An aspartate sits in a loop just past a pair of helical leucines, placing a negative charge beside a greasy patch. It belongs to our target, an MPN domain-containing protein from Gammaproteobacteria.

The target's sequence: MAKKHSTETKALKLPYFVTDTAGKYRARRALTEEQIIKAASVLLNKAVFRESAITSPDITRAYLKARLRGLEHEVFVCLYLDNQNRAIECEELFRGTIDGAAVYPREVAKRCLQLNAAAVIFAHNHPSGIREPSLADKAITNQLKASLSLLDIRTLDHFIIGDGEPLSFAERGLI

The starting design, a three-helix minibinder: MRRRVSLSASSEDQEIIEEYLRWAIANTDDPRRRREIEAILRLVDRDGDLEAARRAIRRFLRAR

In silico complex, binder last:
Amino acid sequence: MAKKHSTETKALKLPYFVTDTAGKYRARRALTEEQIIKAASVLLNKAVFRESAITSPDITRAYLKARLRGLEHEVFVCLYLDNQNRAIECEELFRGTIDGAAVYPREVAKRCLQLNAAAVIFAHNHPSGIREPSLADKAITNQLKASLSLLDIRTLDHFIIGDGEPLSFAERGLI
Amino acid sequence: MRRRVSLSASSEDQEIIEEYLRWAIANTDDPRRRREIEAILRLVDRDGDLEAARRAIRRFLRAR
């Protein structure tokens, strides 16, 4: 089983893989599940943060799922979007158990002003795999949305990453 | 006296918006954008027109 040697000499940005002349990827060796997911996360990051591309809902969900799946503690992130819904930046707001004291809506609002973000999408994971939002999840989402709405910054959604497809607050009428 | 009179809620919102705008004035490098934020702050401080201020903030965020 021969590998195309010439593709290995290129400056590839995808970990563990080489690109062939048709633009397809081939693994350098057998990979663990985690290594495959890491490579997929790189591709999803490129798809989300392409400057010319309007961020699609499906790619956004896949990106956030890849970023937050499999973690053993909660991580809460904010995806900052411009007025055309192009992704600007995705930043971790906190990690660990969600409570009101760990949330800094003023810091999120200030960050939006720095980045010229007109909209945001929130996401966090439940290590249990259960996607149903807790009362704390709903409360923090409402608090963040209320704070940003003072500046007319839209909160488009909040995704909970567990087992299966991410739960969307917008699809559930929670936002 | 009734503490829950809506005045404290409206006053609190105005104070928070002012905090954000003053911070942005101090942290915006572009003088033209800084003057835009200063104009928005006057809508909040002088006129108390939070709806006009929010509309102006929306325009500011769109203008990059």

That aspartate is the target's D152, and the leucines are L150 and L151. Every mutation below is made in the binder, on the best design so far. All structures, and all verdicts on whether binding improves, weakens or holds, come from computation rather than measurement.

Q: R33, in the binder's second helix, hydrogen-bonds to the target's N116. What does R33Y do?

A: The mutant ranks worse, and its placement on the target is uncertain. Tyrosine can donate a hydrogen bond, but its rigid ring may not reach where a flexible arginine does.

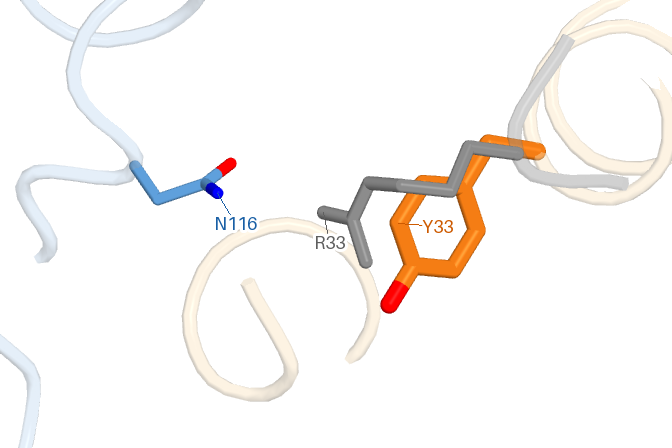
R33Y is overlaid on the earlier pose beside target N116, with the old side chain gray, the new one orange and target residues blue. Throughout, dashed lines are the polar contacts of just the one model drawn; the discussion ignores those that don't recur across predictions.

Q: In the third helix, R58 forms a salt bridge with target D152, and R62 touches target N83. What about R58F/R62E?

A: The pair comes out behind in the prediction, with no reliable pose. Losing the salt bridge is a plausible cause, but the two mutations cannot be separated here.

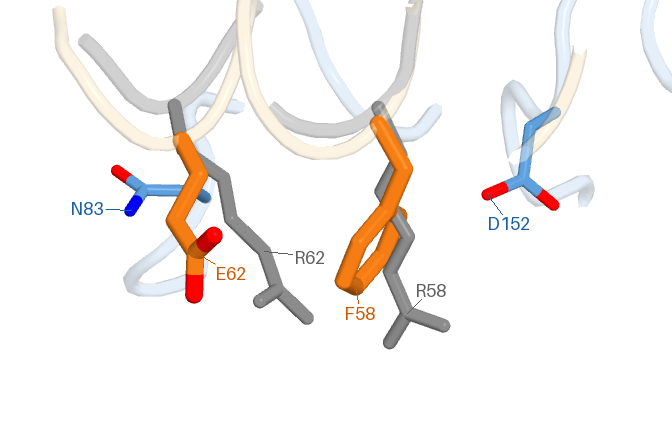
R58F/R62E is overlaid on the earlier pose near target D152 and N83.

Q: Suppose only the arginine against target N83 changes. How does R62A fare?

A: Predicted affinity rises, and we keep R62A. Alanine still touches N83, so the long charged side chain seems unnecessary, and alanine's taste for helices may help.

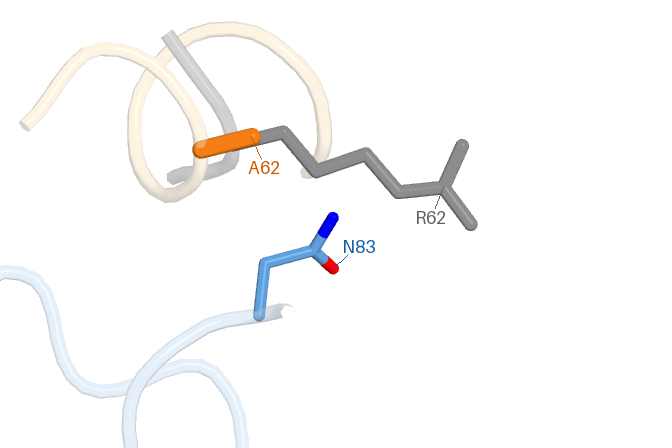
R62A is shown with target N83.

Q: E19, in the first helix, forms a salt bridge with target R106. R54, in the third, lies against target L150 and hydrogen-bonds to its backbone. What follows from E19R/R54K?

A: The mutant ranks far worse and finds no dependable pose. One mutation brings like charges together, while the other preserves charge but removes arginine's forked hydrogen-bonding tip. Either could matter.

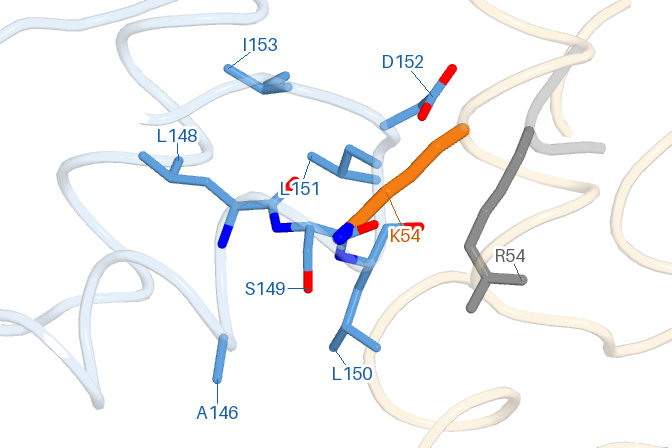
R54K is overlaid on the earlier pose near target S149, L150, L151 and D152.

Q: Y20, in the first helix, rests against target R106, A109 and L151 and hydrogen-bonds to S147. What happens with Y20L?

A: It is inferior by the score. The binder docks elsewhere, with its new leucine against target F17, I36, A39 and A40. The contacts do not tell us why the original site is abandoned.

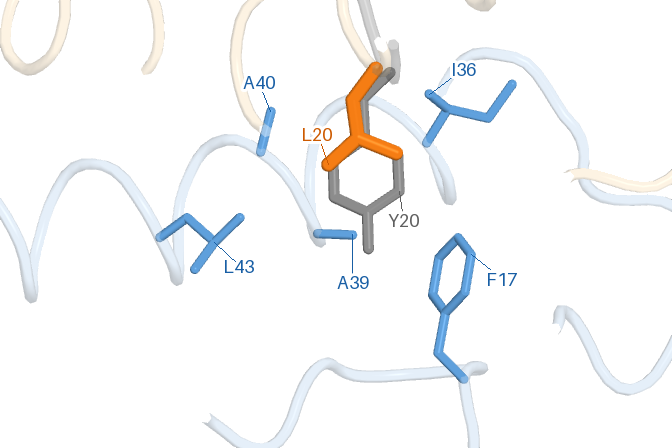
Y20L is shown near target F17, I36, A39 and A40, with the old binder overlaid on the new pose.

Q: And if the same tyrosine becomes small and polar, as in Y20N?

A: Predicted affinity falls steeply. The binder again relocates, and the asparagine hydrogen-bonds to target S41 and N45. A short amide is probably a poor cover for the nonpolar surface around target A109 and L151.

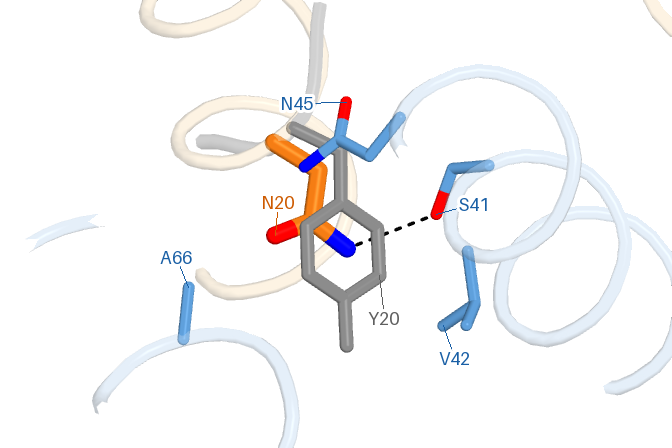
Y20N is shown near target S41 and N45, with the old binder overlaid on the new pose.

Q: Return to the salt bridge between binder R58 and target D152. What does R58L do?

A: It is predicted to destabilize the complex greatly, and no convincing pose remains. Like phenylalanine earlier, leucine offers the aspartate neither charge nor hydrogen bonds, which likely explains the loss.

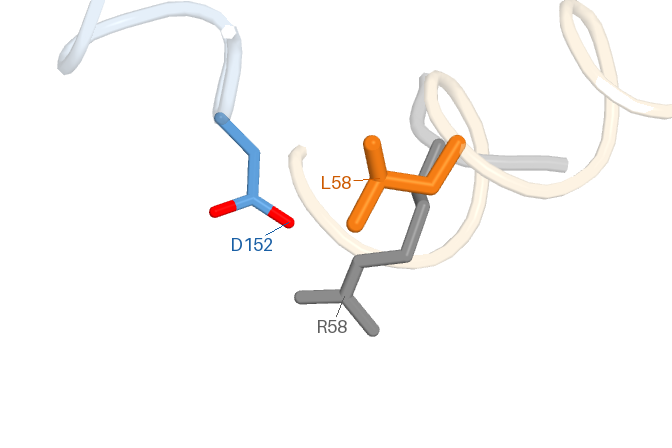
R58L is overlaid on the earlier pose beside target D152.

Q: Binder R54 hydrogen-bonds to the backbone of target L150. How does R54E compare?

A: It comes out far behind in the prediction, without a trustworthy pose. Glutamate cannot donate that hydrogen bond, and it would probably be repelled by nearby target D152.

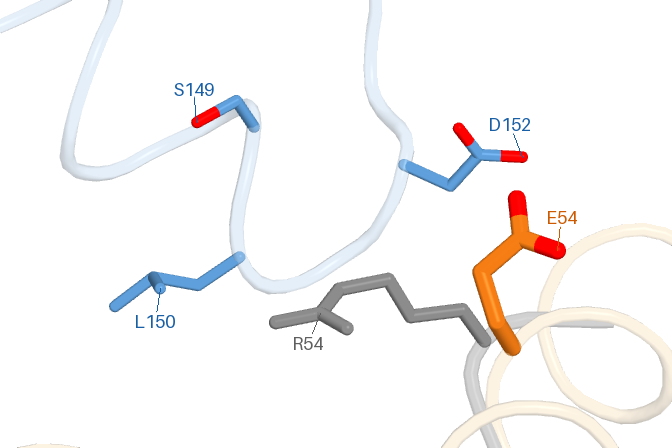
R54E is overlaid on the earlier pose near target S149, L150 and D152.

Q: L61, in the third helix, nestles among target L113, N116, A118 and I153, while the terminal R64 touches N116. What of L61E/R64K?

A: This mutant ranks far worse. In a different pose, the glutamate touches target I37 and hydrogen-bonds to S41, and the lysine has no lasting partner. Burying a charge in the original, largely nonpolar niche would be costly, though that mutation is not tested alone.

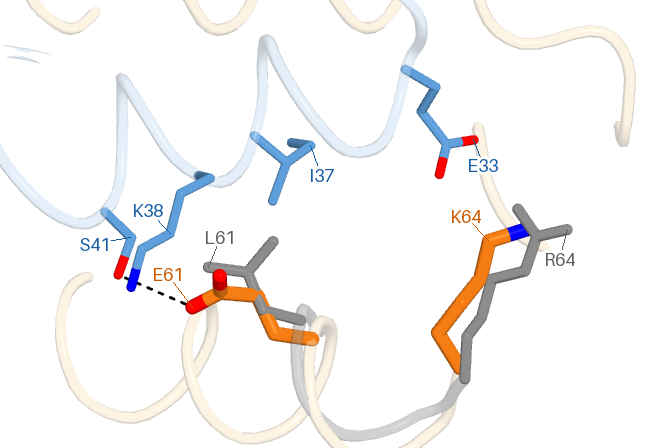
L61E/R64K is shown near target I37 and S41, with the old binder overlaid on the new pose.

Q: Binder E19 pairs with target R106, and binder R33 with target N116. What results from E19S/R33V?

A: Predicted affinity drops sharply, and the docking becomes doubtful. Both side chains are probably too short for the old links, and valine cannot hydrogen-bond through its side chain. We cannot divide the blame.

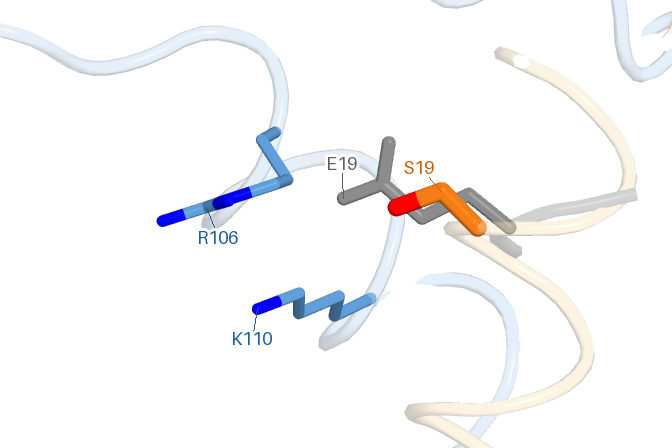
E19S is shown with target R106 and K110.

Q: L7, in the first helix, makes no consistent target contact, whereas Y20 meets target R106, A109, S147 and L151. What do you expect from L7A/Y20L?

A: The mutant is far superior by the score, and both mutations are carried forward. L20 now stays at the original site, against target R106, A109, K110 and L151, so the tyrosine's hydrogen bond is dispensable here. A7 still has no regular partner. Since Y20L alone ranked worse, L7A changes how that leucine fares, perhaps through the binder's own fold. L7A is never tested by itself.

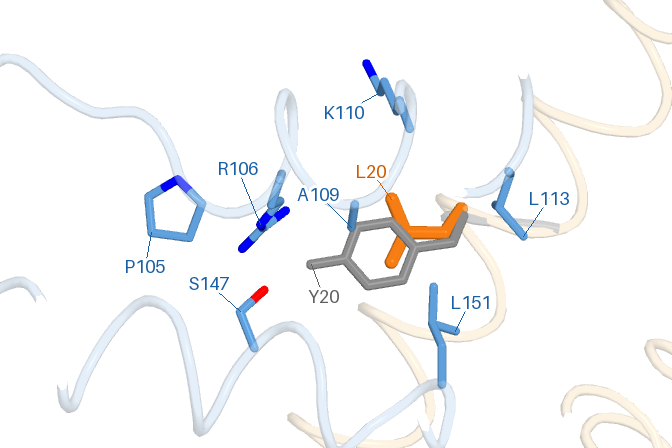
Y20L is shown among target R106, A109, K110 and L151.

Q: I37, in the second helix, has no persistent contact with the target. What does I37L do?

A: It ranks better and joins the best design so far. The leucine also stays off the target, but binder R54 gains contact with target D152. The effect is presumably indirect, perhaps a small adjustment between the binder's helices.

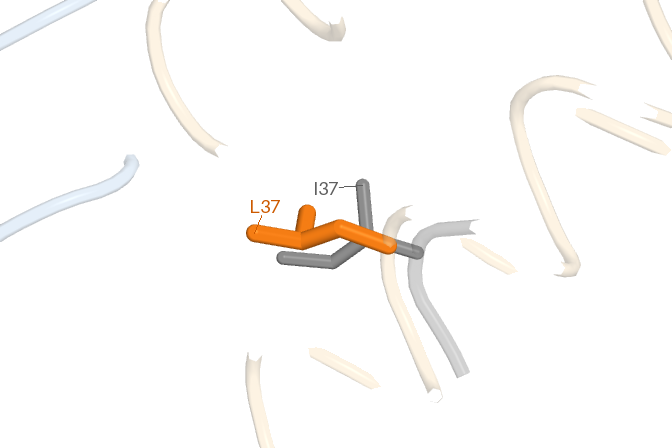
I37L is shown with no target residue close enough to draw.

Q: Binder R54 now lies against target L150 and D152. What happens with R54L?

A: The prediction puts it far behind. The pose shifts, and the leucine touches target L151 instead. Together with the glutamate and lysine mutants, this suggests that arginine's reach and polar tip both matter, although lysine was tried only alongside another mutation.

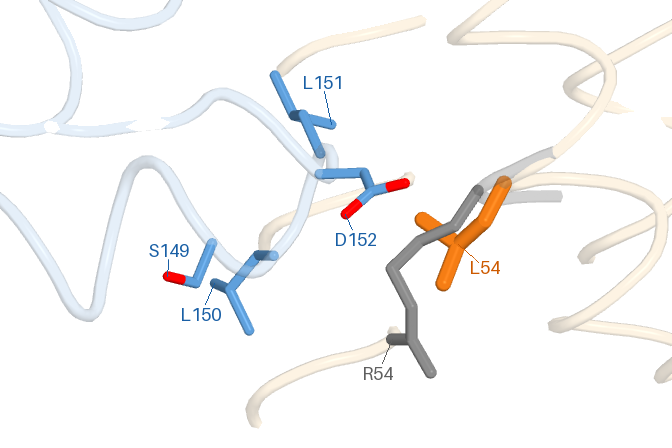
R54L is shown with target S149, L150, L151 and D152.

Q: Binder E19 still forms its salt bridge with target R106. How does E19R fare alone?

A: Predicted affinity falls. The new arginine sits close to R106, presumably turning attraction into repulsion, and binder R54 loses contact with target D152. The setback is smaller than for E19R/R54K, hinting that R54K contributed there, though the background has since changed.

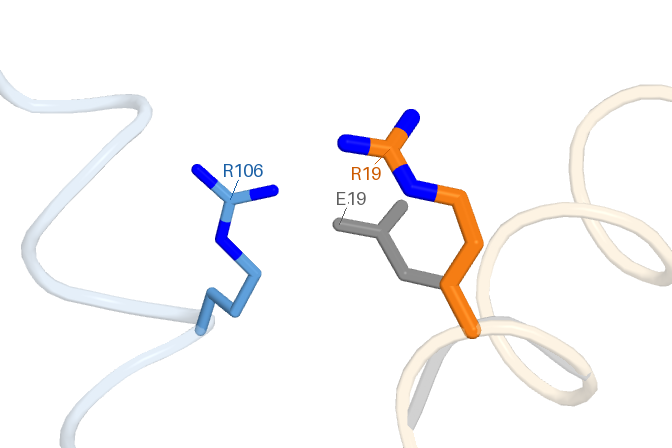
E19R is shown beside target R106.

Q: Binder L61 occupies the niche lined by target L113, N116, A118 and I153. What about L61I?

A: It ranks about the same, so we stay with leucine. Isoleucine keeps those neighbors and adds target A117, while binder I17 loses touch with target L151. The niche appears to accept either nonpolar shape.

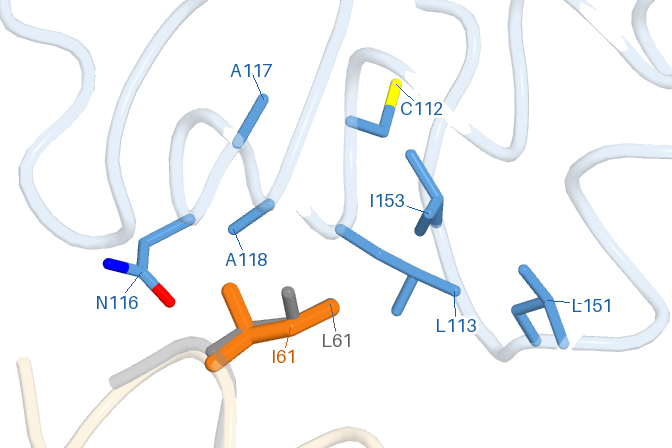
L61I is shown among target L113, N116, A117, A118 and I153.

Q: Binder R33 now hydrogen-bonds to target N116 and to the backbone of L113. What does R33L bring?

A: A large predicted destabilization of the complex, with no clear pose. As with tyrosine and valine, the likely trouble is the loss of a long, flexible hydrogen-bond donor.

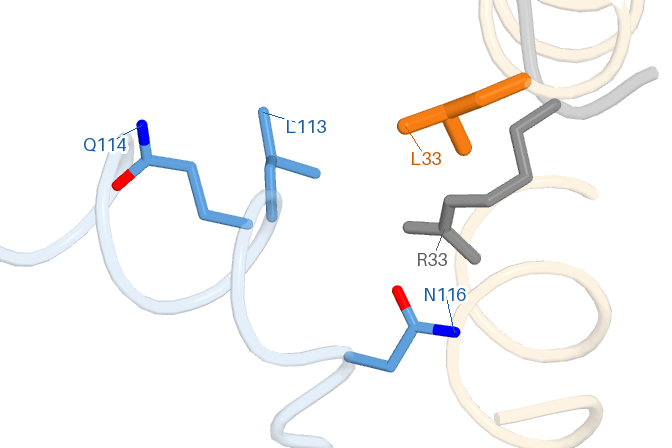
R33L is shown with target L113, Q114 and N116.

Q: F60, in the third helix, only grazes target L113 and N116. What do you predict for F60A?

A: It is far inferior by the score. The alanine has no stable target contact and the pose shifts, parting binder L20 from target R106 and binder R54 from target D152. The ring may brace the binder's helices, since its slight direct contact hardly explains so large a loss.

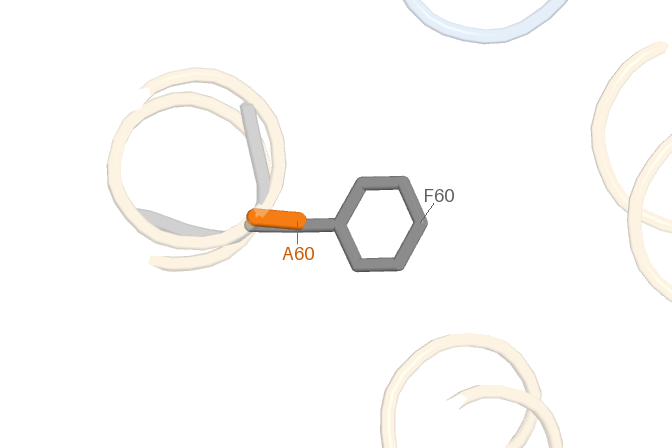
F60A is shown with the old binder overlaid on the new pose and no target residue close enough to draw.

Q: In the first helix, D13 touches target L150, and I17 touches L150 and L151. How does D13E/I17V compare?

A: Predicted affinity is essentially unchanged, and the pair is not adopted. Both new residues touch target L150, though valine misses L151 and binder R54 loses contact with target D152. This edge seems to tolerate conservative changes.

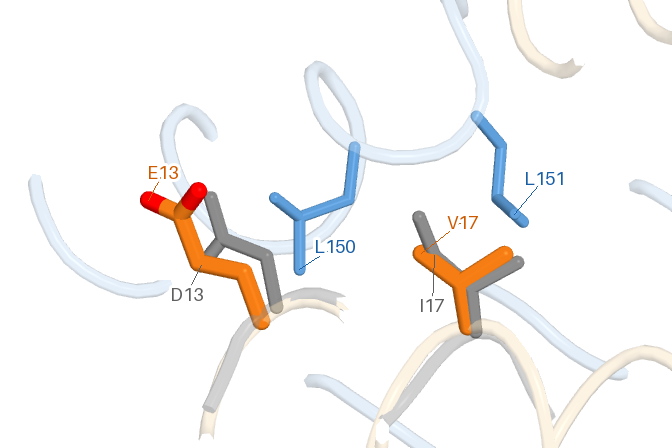
D13E/I17V is shown with target L150 and L151.

The best design overall carries L7A/Y20L/I37L/R62A. It ranks far better than the start, and its interface is predicted with confidence.

Its sequence: MRRRVSASASSEDQEIIEELLRWAIANTDDPRRRRELEAILRLVDRDGDLEAARRAIRRFLAAR

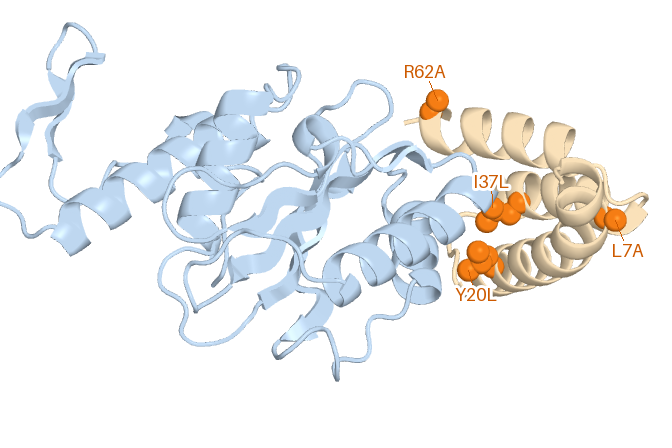
The final complex is shown with the target pale blue, the binder pale orange and side chains that differ from the start as orange spheres.

The predictions favor a nonpolar center held by polar anchors. Binder I16, I17 and I57 cover the target's L150 and L151, and binder W23 lies along target K110 and Q114. Leucine at binder position 20, when accompanied by A7, suits the surface around target A109 and L151. Position 61 takes leucine or isoleucine against target L113 and I153.

Around that center, the favored anchors are binder E19 opposite target R106, R33 reaching target N116 and the L113 backbone, and R54 and R58 beside target D152. Alanine suffices at binder position 62, while L37 and F60 appear to help indirectly. The predictions discourage placing like charges near target R106 or D152, replacing the anchoring arginines with nonpolar residues, shrinking binder F60, and putting a small polar residue at position 20 or, probably, a charge at position 61.